# Side-chain changes in a minibinder against Cas2

The binder covered a mixed surface on the bacterial CRISPR-associated endoribonuclease Cas2: aromatic and aliphatic groups on several strands, parts of the adjoining helices, and an isoleucine-rich stretch near the C-terminus. All structures and binding outcomes described here were predicted by computation, and none was measured in an experiment.

Target sequence: MLFVSYDIKDDKTRTRFSKYLSKYGYRVQYSIFCVKNSDRILNLIKAEIENKFKKQFRESDSVMIYKVDKNSIINYGYPIHENDDIIII

Starting binder, a helical design of 92 residues: SRELREFARRVRALYRAVVREVPLSKKQRKKLRKGFKQVINFIGLMMGSGEDIEDVLDFIRMFAAHVLSQLAKSLNRRDRRRVRRLYRRYLQ

Predicted complex (target, then binder):
Amino acid sequence: MLFVSYDIKDDKTRTRFSKYLSKYGYRVQYSIFCVKNSDRILNLIKAEIENKFKKQFRESDSVMIYKVDKNSIINYGYPIHENDDIIII
Amino acid sequence: SRELREFARRVRALYRAVVREVPLSKKQRKKLRKGFKQVINFIGLMMGSGEDIEDVLDFIRMFAAHVLSQLAKSLNRRDRRRVRRLYRRYLQ
């Protein structure tokens, strides 16, 4: 799976970016999305950042995209990611 | 692919079962419908992608589980357990 983590100061830019990411996955935390690990999806996201969203970034804004092994995730509190029967507490 | 179409039918059946068997407010039903529409749209995106089918199905399960998990925040314990049983029946 891919995680997309962002720190975007402008509220409108941040909202547009999260709405865009919702096409490819779901929000796991306030500024972190889980996206399917697909080269096609990754290339679409990279192109959209480079051609559209990067132009709206302030100097301190950042976006990171990194691969996550679902089996290496350690979660406390409300479930972020589930492979078993414990989806709902 | 045939596997993805079959899984989409199971996702839709899960949605219908939750709406039928769990007492939901109008707001909860609208949120659930939106979430399941996003799951179905994602399945459509993955049609013909050439991705490993088990990896795709695993992600669809996580996506659907996430939608139900967000709904469950507003449910009592009894209804949460019912949603979990339905999820297991249709997608596991």

In the starting model, binder helix 3 laid F59, F63 and H66 around the target's Y26. On helix 2, F42 and L45 rested against the target's Y24, while helix 4 reached the target's C-terminal stretch. Each variant was built from the best design up to that point, the current lead, and compared with it. All changes were in the binder.

## 1. E6A, F59H and V83A

Together, E6A, F59H and V83A gave a large predicted loss. The binder's F59 had nestled against target residues G25, Y26, C34, V35 and K36, whereas its E6 and V83 had no consistent partners. The variant could not be placed reliably on Cas2. Putting a smaller, polar ring at position 59 was the likeliest cause, although that change was not tested alone.

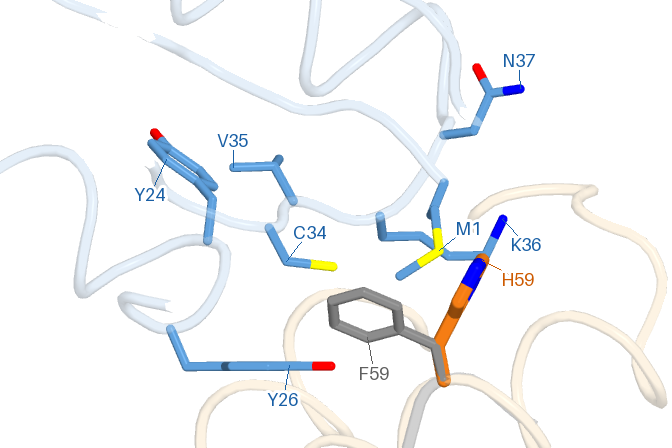
F59H, with the variant laid onto the earlier design's pose, showing the old side chain in gray, the new one in orange and target residues including Y26, C34, V35 and K36 in blue. These views use one predicted model apiece and draw its polar contacts as dashes; the description keeps to bonds found in a majority of the models.

## 2. E51P

E51P left predicted binding about the same and was not kept. The glutamate, in a binder loop, had touched and hydrogen-bonded to the target's S38. Proline made no lasting contact, and the binder's A65 and Y87 also let go of the target's I87. These interactions therefore appeared dispensable in this setting.

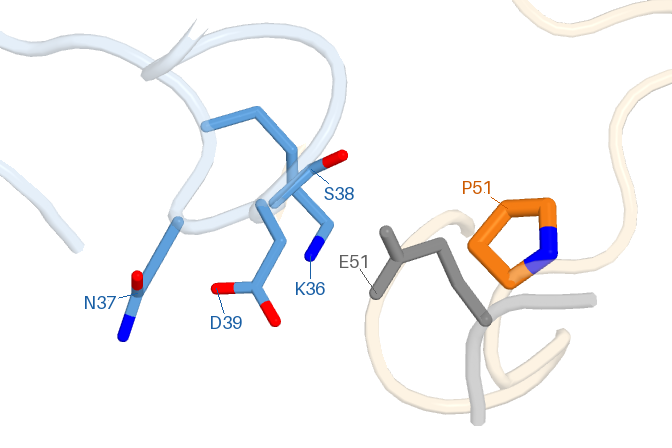
E51P beside target residues K36, N37, S38 and D39.

## 3. H66Y

With H66Y, the design was expected to be a much weaker binder. The histidine on helix 3 had leaned against the target's Y26, and the tyrosine variant had no dependable bound arrangement. A longer ring may have been too bulky here, but there were no reliable new contacts to confirm this.

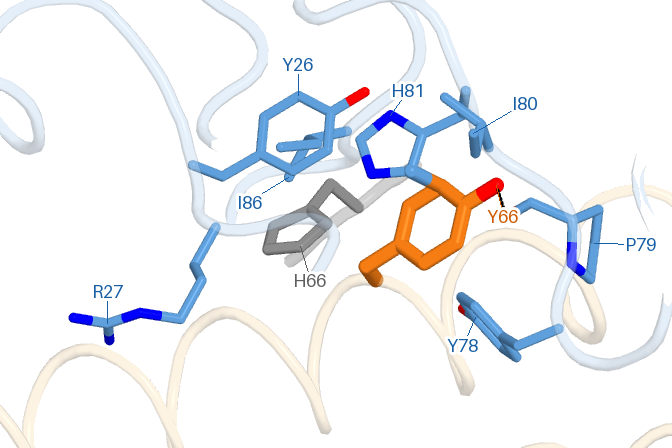
H66Y among target residues including Y26, R27, Y78 and P79.

## 4. S69Y

S69Y produced a predicted gain and became the current lead. Serine on helix 3 had hydrogen-bonded to the target's Y78, while tyrosine packed against both Y78 and I87 of the target. Elsewhere, the binder's K73 lost the target's Y78, and its Y87 lost the target's I87. The nonpolar surface covered by the new ring plausibly outweighed these losses, since exposed hydrogen bonds compete with water and often contribute little.

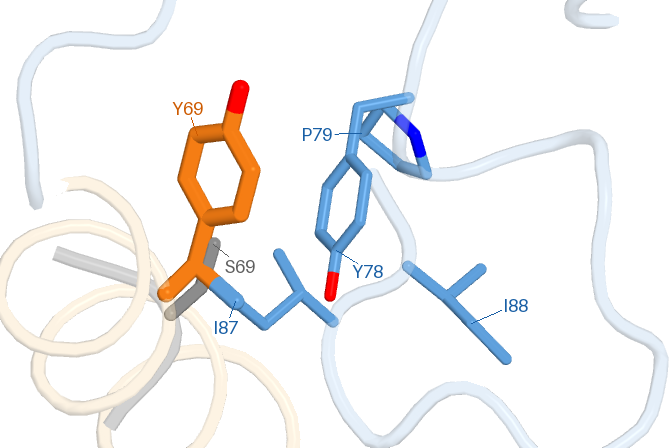
S69Y with target residues Y78, P79, I87 and I88.

## 5. F63Y, Y87M and R88A

A predicted loss followed from combining F63Y, Y87M and R88A. On helix 3, Y63 preserved phenylalanine's contacts with the target's G25 and Y26 and added hydrogen bonds to the target backbone at S22 and G25. On helix 4, Y87 had rested on the target's I86, but M87 only grazed the target's I87. Position 88 exchanged a faint contact with the target's D85 for one with I86.

The binder also shifted, and its E51 formed a salt bridge with the target's K36. The added polar interactions did not ensure a better design, and the loss could not be assigned to any single change.

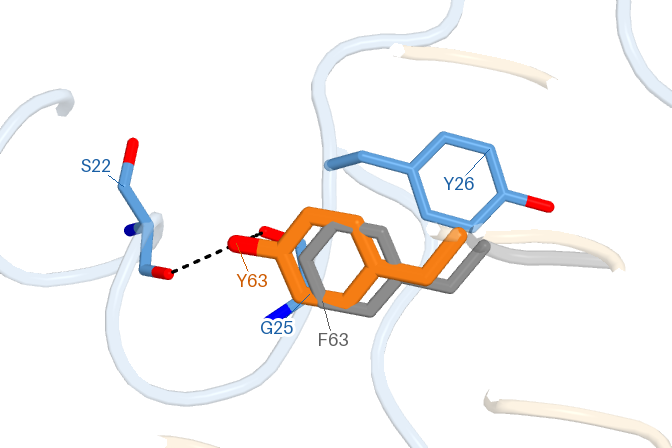
F63Y near target residues S22, G25 and Y26.

## 6. M62L

M62L made no appreciable difference to predicted binding. Methionine on helix 3 had reached the target's M1 and K70, whereas the shorter, branched leucine settled against the target's Y26. The binder moved, and its E51 stopped packing against the target's S38. One set of contacts seemed to substitute for another, and the current lead retained methionine.

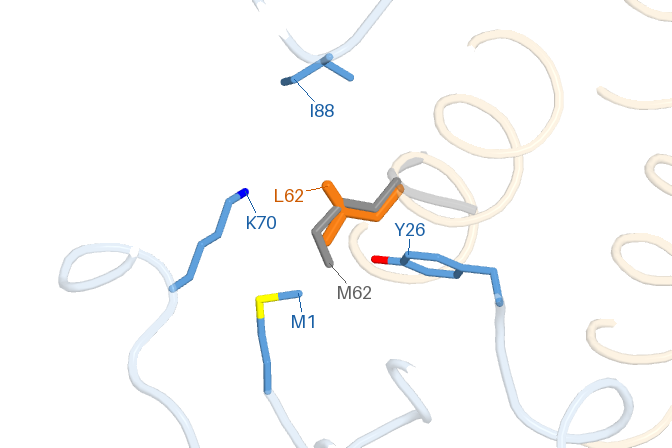
M62L with target residues M1, Y26, K70 and I88.

## 7. F59Y

F59Y caused a large predicted loss. Phenylalanine had fitted against the target's G25, Y26 and C34 through K36, and adding just a hydroxyl left the binder without a trustworthy placement. The site may have lacked either room for that oxygen or a hydrogen-bond partner to repay its removal from water.

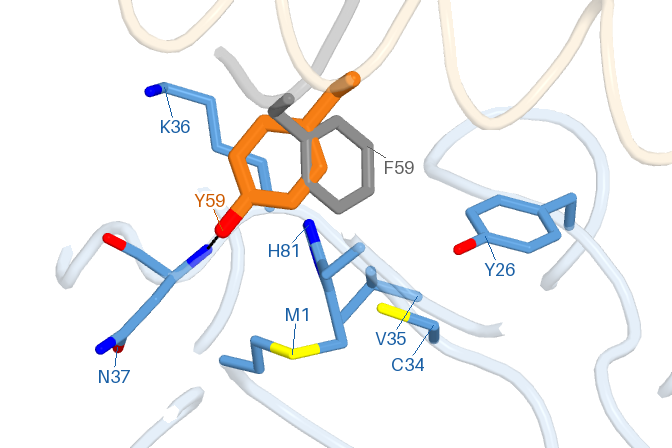
F59Y amid target residues including Y26, C34, V35 and K36.

## 8. M46E, F59H and M62E

The variant carrying M46E, F59H and M62E was expected to bind about as well as the current lead, which stayed in place. On helix 2, M46 had only brushed the target's R40 and I41, but E46 formed a salt bridge with R40. E62 traded methionine's packing against the target's M1 and K70 for a salt bridge to that lysine and contact with the target's Y26. H59 kept only the target's V35 and K36 among phenylalanine's partners and hydrogen-bonded to the target backbone at Y24.

As the binder shifted, its E51 stopped packing against the target's S38 and paired with R40, while its L45 lost a backbone hydrogen bond to that arginine. Histidine at 59 was thus tolerated here, unlike in variant 1. The new charge pairs may have compensated, although this design also carried S69Y and lacked E6A and V83A.

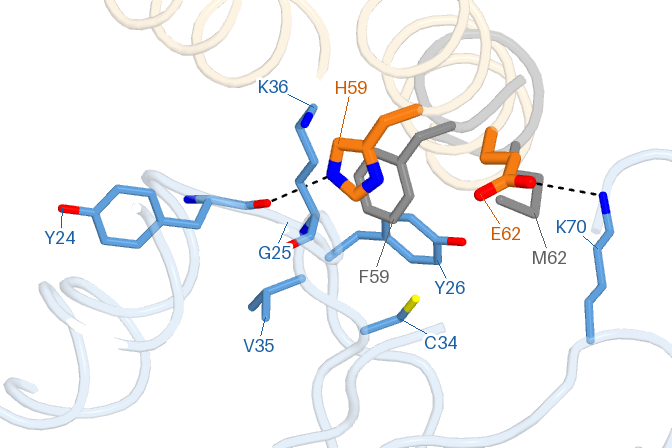
F59H and M62E with target residues including Y24, Y26, V35, K36 and K70.

## 9. Y87V

Predicted binding held steady with Y87V, which was not carried forward. The tyrosine on helix 4 had lain against the target's I86, and the smaller valine scarcely reached it. The ring's packing there was probably worth little.

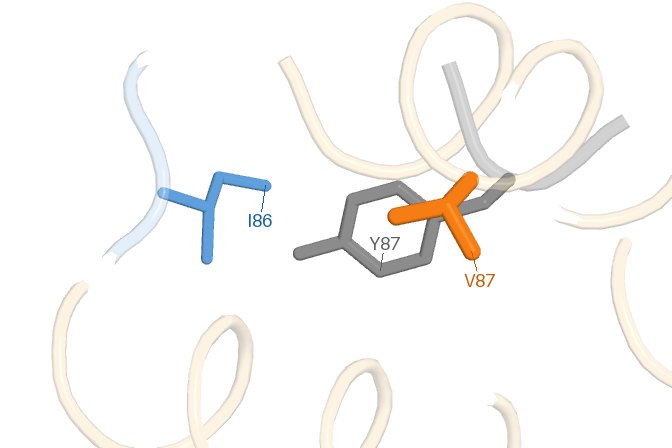
Y87V next to the target's I86.

## 10. F63W

F63W was expected to make a stronger binder, and it joined S69Y in the current lead. Tryptophan maintained the contacts with the target's G25 and Y26 and extended to Y24. Because glycine has no side chain, it can leave backbone open for a flat ring to lie on, and the broader indole probably covered this patch more fully.

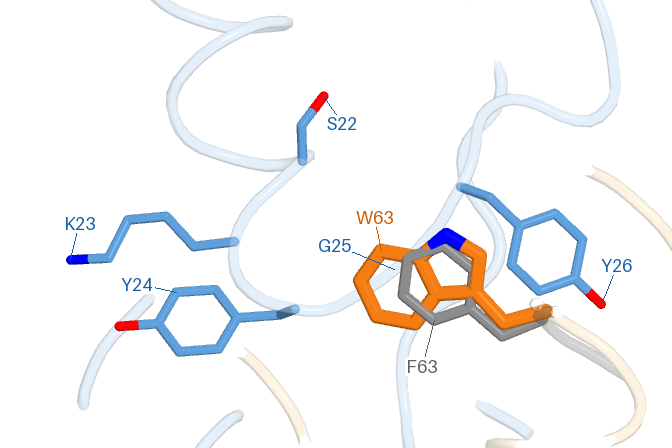
F63W alongside target residues S22 through Y26.

## 11. D55I

D55I resulted in a predicted loss. Aspartate and isoleucine at this helix 3 position both made only glancing contact with the target's K36. The binder even gained interactions elsewhere: D58 formed a salt bridge with the target's K70, M62 packed against the same lysine, and K73 met the target's Y78. The contacts did not explain the result, though removing a negative charge near the target's K36 may have mattered.

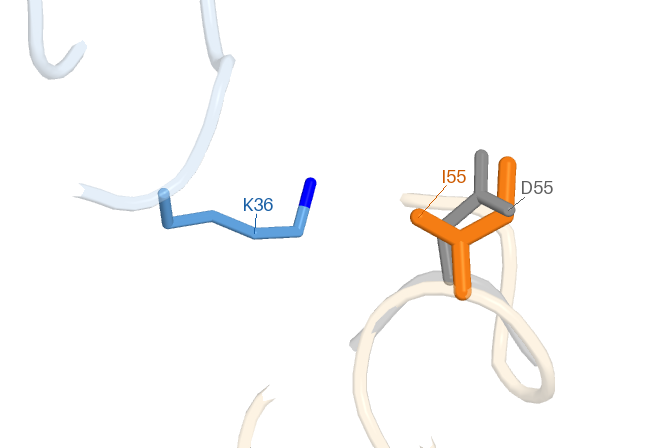
D55I near the target's K36.

## 12. A65I

With A65I, the prediction was essentially unchanged, and alanine stayed. On helix 3, it had just skimmed the target's I89, and isoleucine similarly skimmed the target's I87. The extra hydrophobic bulk apparently found no snug place to sit.

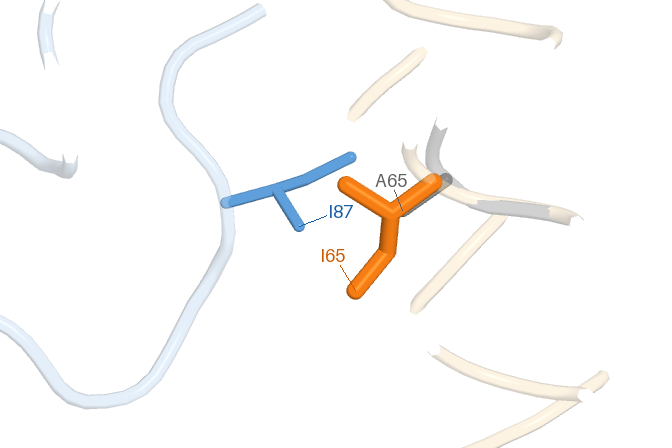
A65I beside the target's I87.

## 13. R84N

R84N brought neither a predicted gain nor a loss and was set aside. Arginine on helix 4 had made marginal contact with the target's I89. Asparagine rested against the target's I86, and the binder's R81 picked up the target's D84, but these additions seemed too minor to matter.

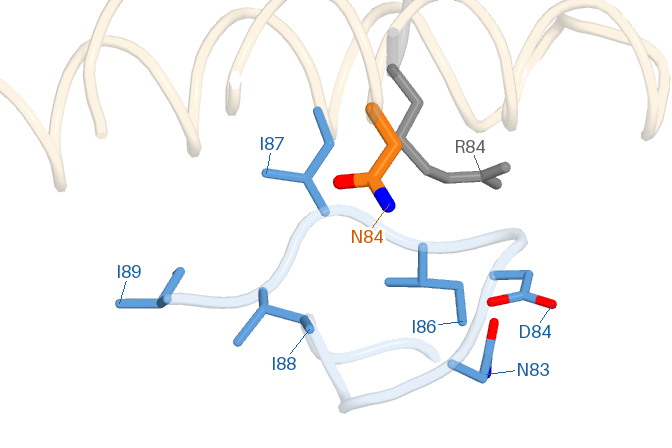
R84N with target residues including D84, I86 and I89.

## 14. V83L

V83L was also neutral for predicted binding, so the current lead kept valine. This helix 4 position went from grazing the target's I89 to grazing its I86. Neither side chain appeared to bury much target surface.

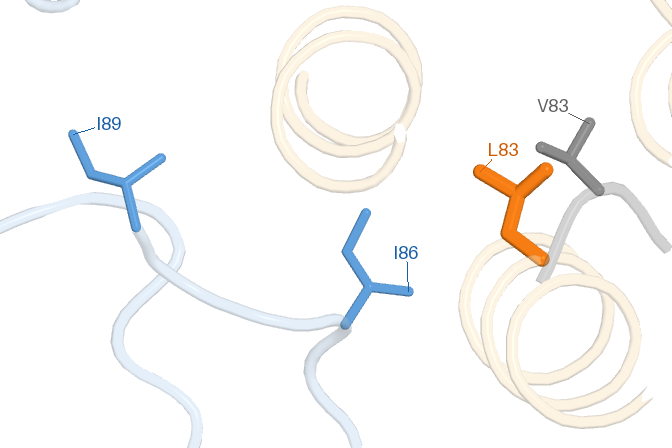
V83L near target residues I86 and I89.

## 15. F59V, R80V and R84E

Combining F59V, R80V and R84E gave what was expected to be a far weaker binder. No convincing complex emerged. On helix 4, R80 had lacked a steady partner and R84 had hardly reached the target's I89, whereas F59 had been well seated on the target's strands. Losing that ring was the most plausible cause, but the accompanying loss of positive charge could also have contributed.

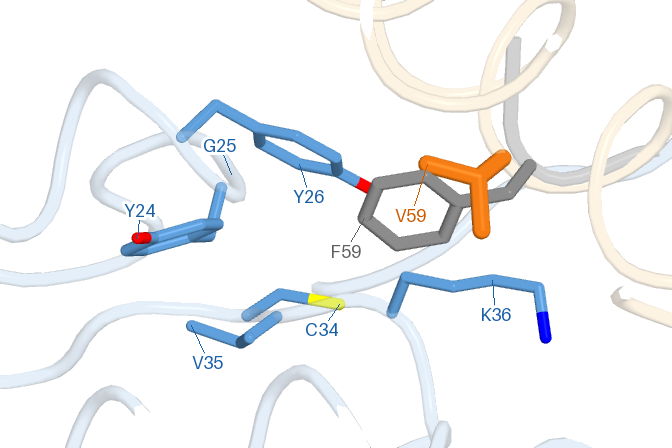
F59V, with the variant laid onto the earlier design's pose, among target residues including G25, Y26, C34, V35 and K36.

## 16. Q38L, Q70E and R84M

Q38L, Q70E and R84M together yielded a predicted gain, and all three entered the current lead. Position 38 on helix 2 only brushed the target's S22, before and after. On helix 3, E70 hydrogen-bonded to the target's Y78, which glutamine had scarcely touched. On helix 4, M84 lay against the target's D85 and I86, replacing arginine's faint contact with I89. Carboxylates accept hydrogen bonds well, and flexible methionine suits an isoleucine neighbor, so either could have helped, but their effects were not separated.

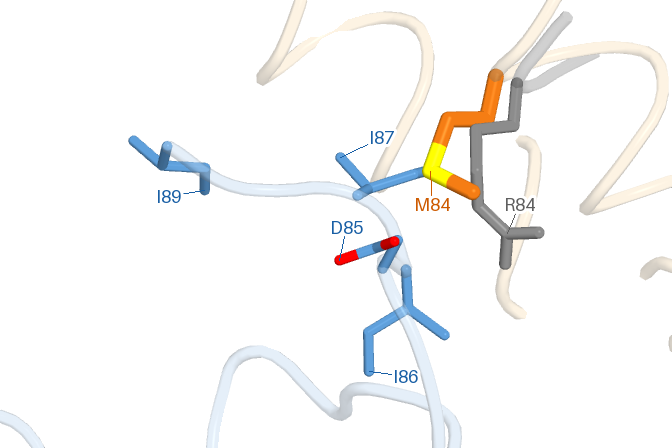
R84M with target residues D85, I86, I87 and I89.

## The best design and what the predictions favored

Variant 16 was the best overall. It carried Q38L, F63W, S69Y, Q70E and R84M, and it showed a large predicted gain over the start, with a confidently modelled interface.

Final sequence: SRELREFARRVRALYRAVVREVPLSKKQRKKLRKGFKLVINFIGLMMGSGEDIEDVLDFIRMWAAHVLYELAKSLNRRDRRRVMRLYRRYLQ

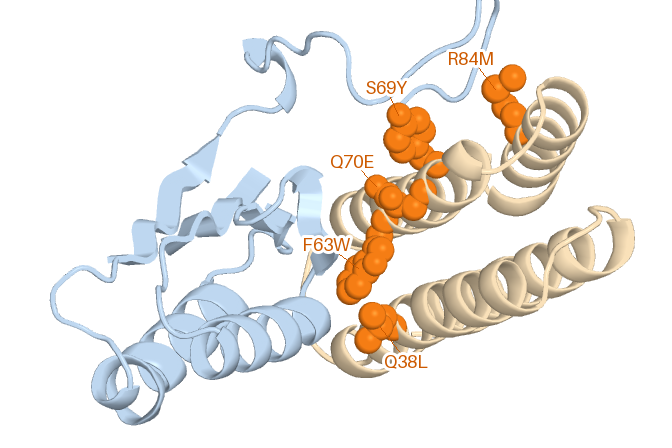
The whole final complex, with the target in pale blue, the binder in pale orange and side chains that differ from the start as orange spheres.

The predictions favored a row of rings on binder helix 3: phenylalanine at 59 against the target's strands, tryptophan at 63 across its Y24 through Y26, histidine at 66 against its Y26 and the R27 backbone, and tyrosine at 69 on its Y78 and P79. Around these, the binder's F42 and L45 covered the target's Y24, and its M62 met the target's M1. A hydrogen-bond acceptor at binder position 70 and a flexible nonpolar side chain at 84 were favored as part of a set with Q38L.

The predictions argued against tyrosine at binder positions 59 or 66 and isoleucine in place of D55. Smaller residues at 59 appeared in much poorer designs, except when histidine came with new salt bridges. Single changes at 51, 62, 65, 83, 84 and 87 made little difference. Above all, this surface of Cas2 was predicted to reward aromatic side chains matched to each site, broad at 63 and 69 and no larger than the originals at 59 and 66.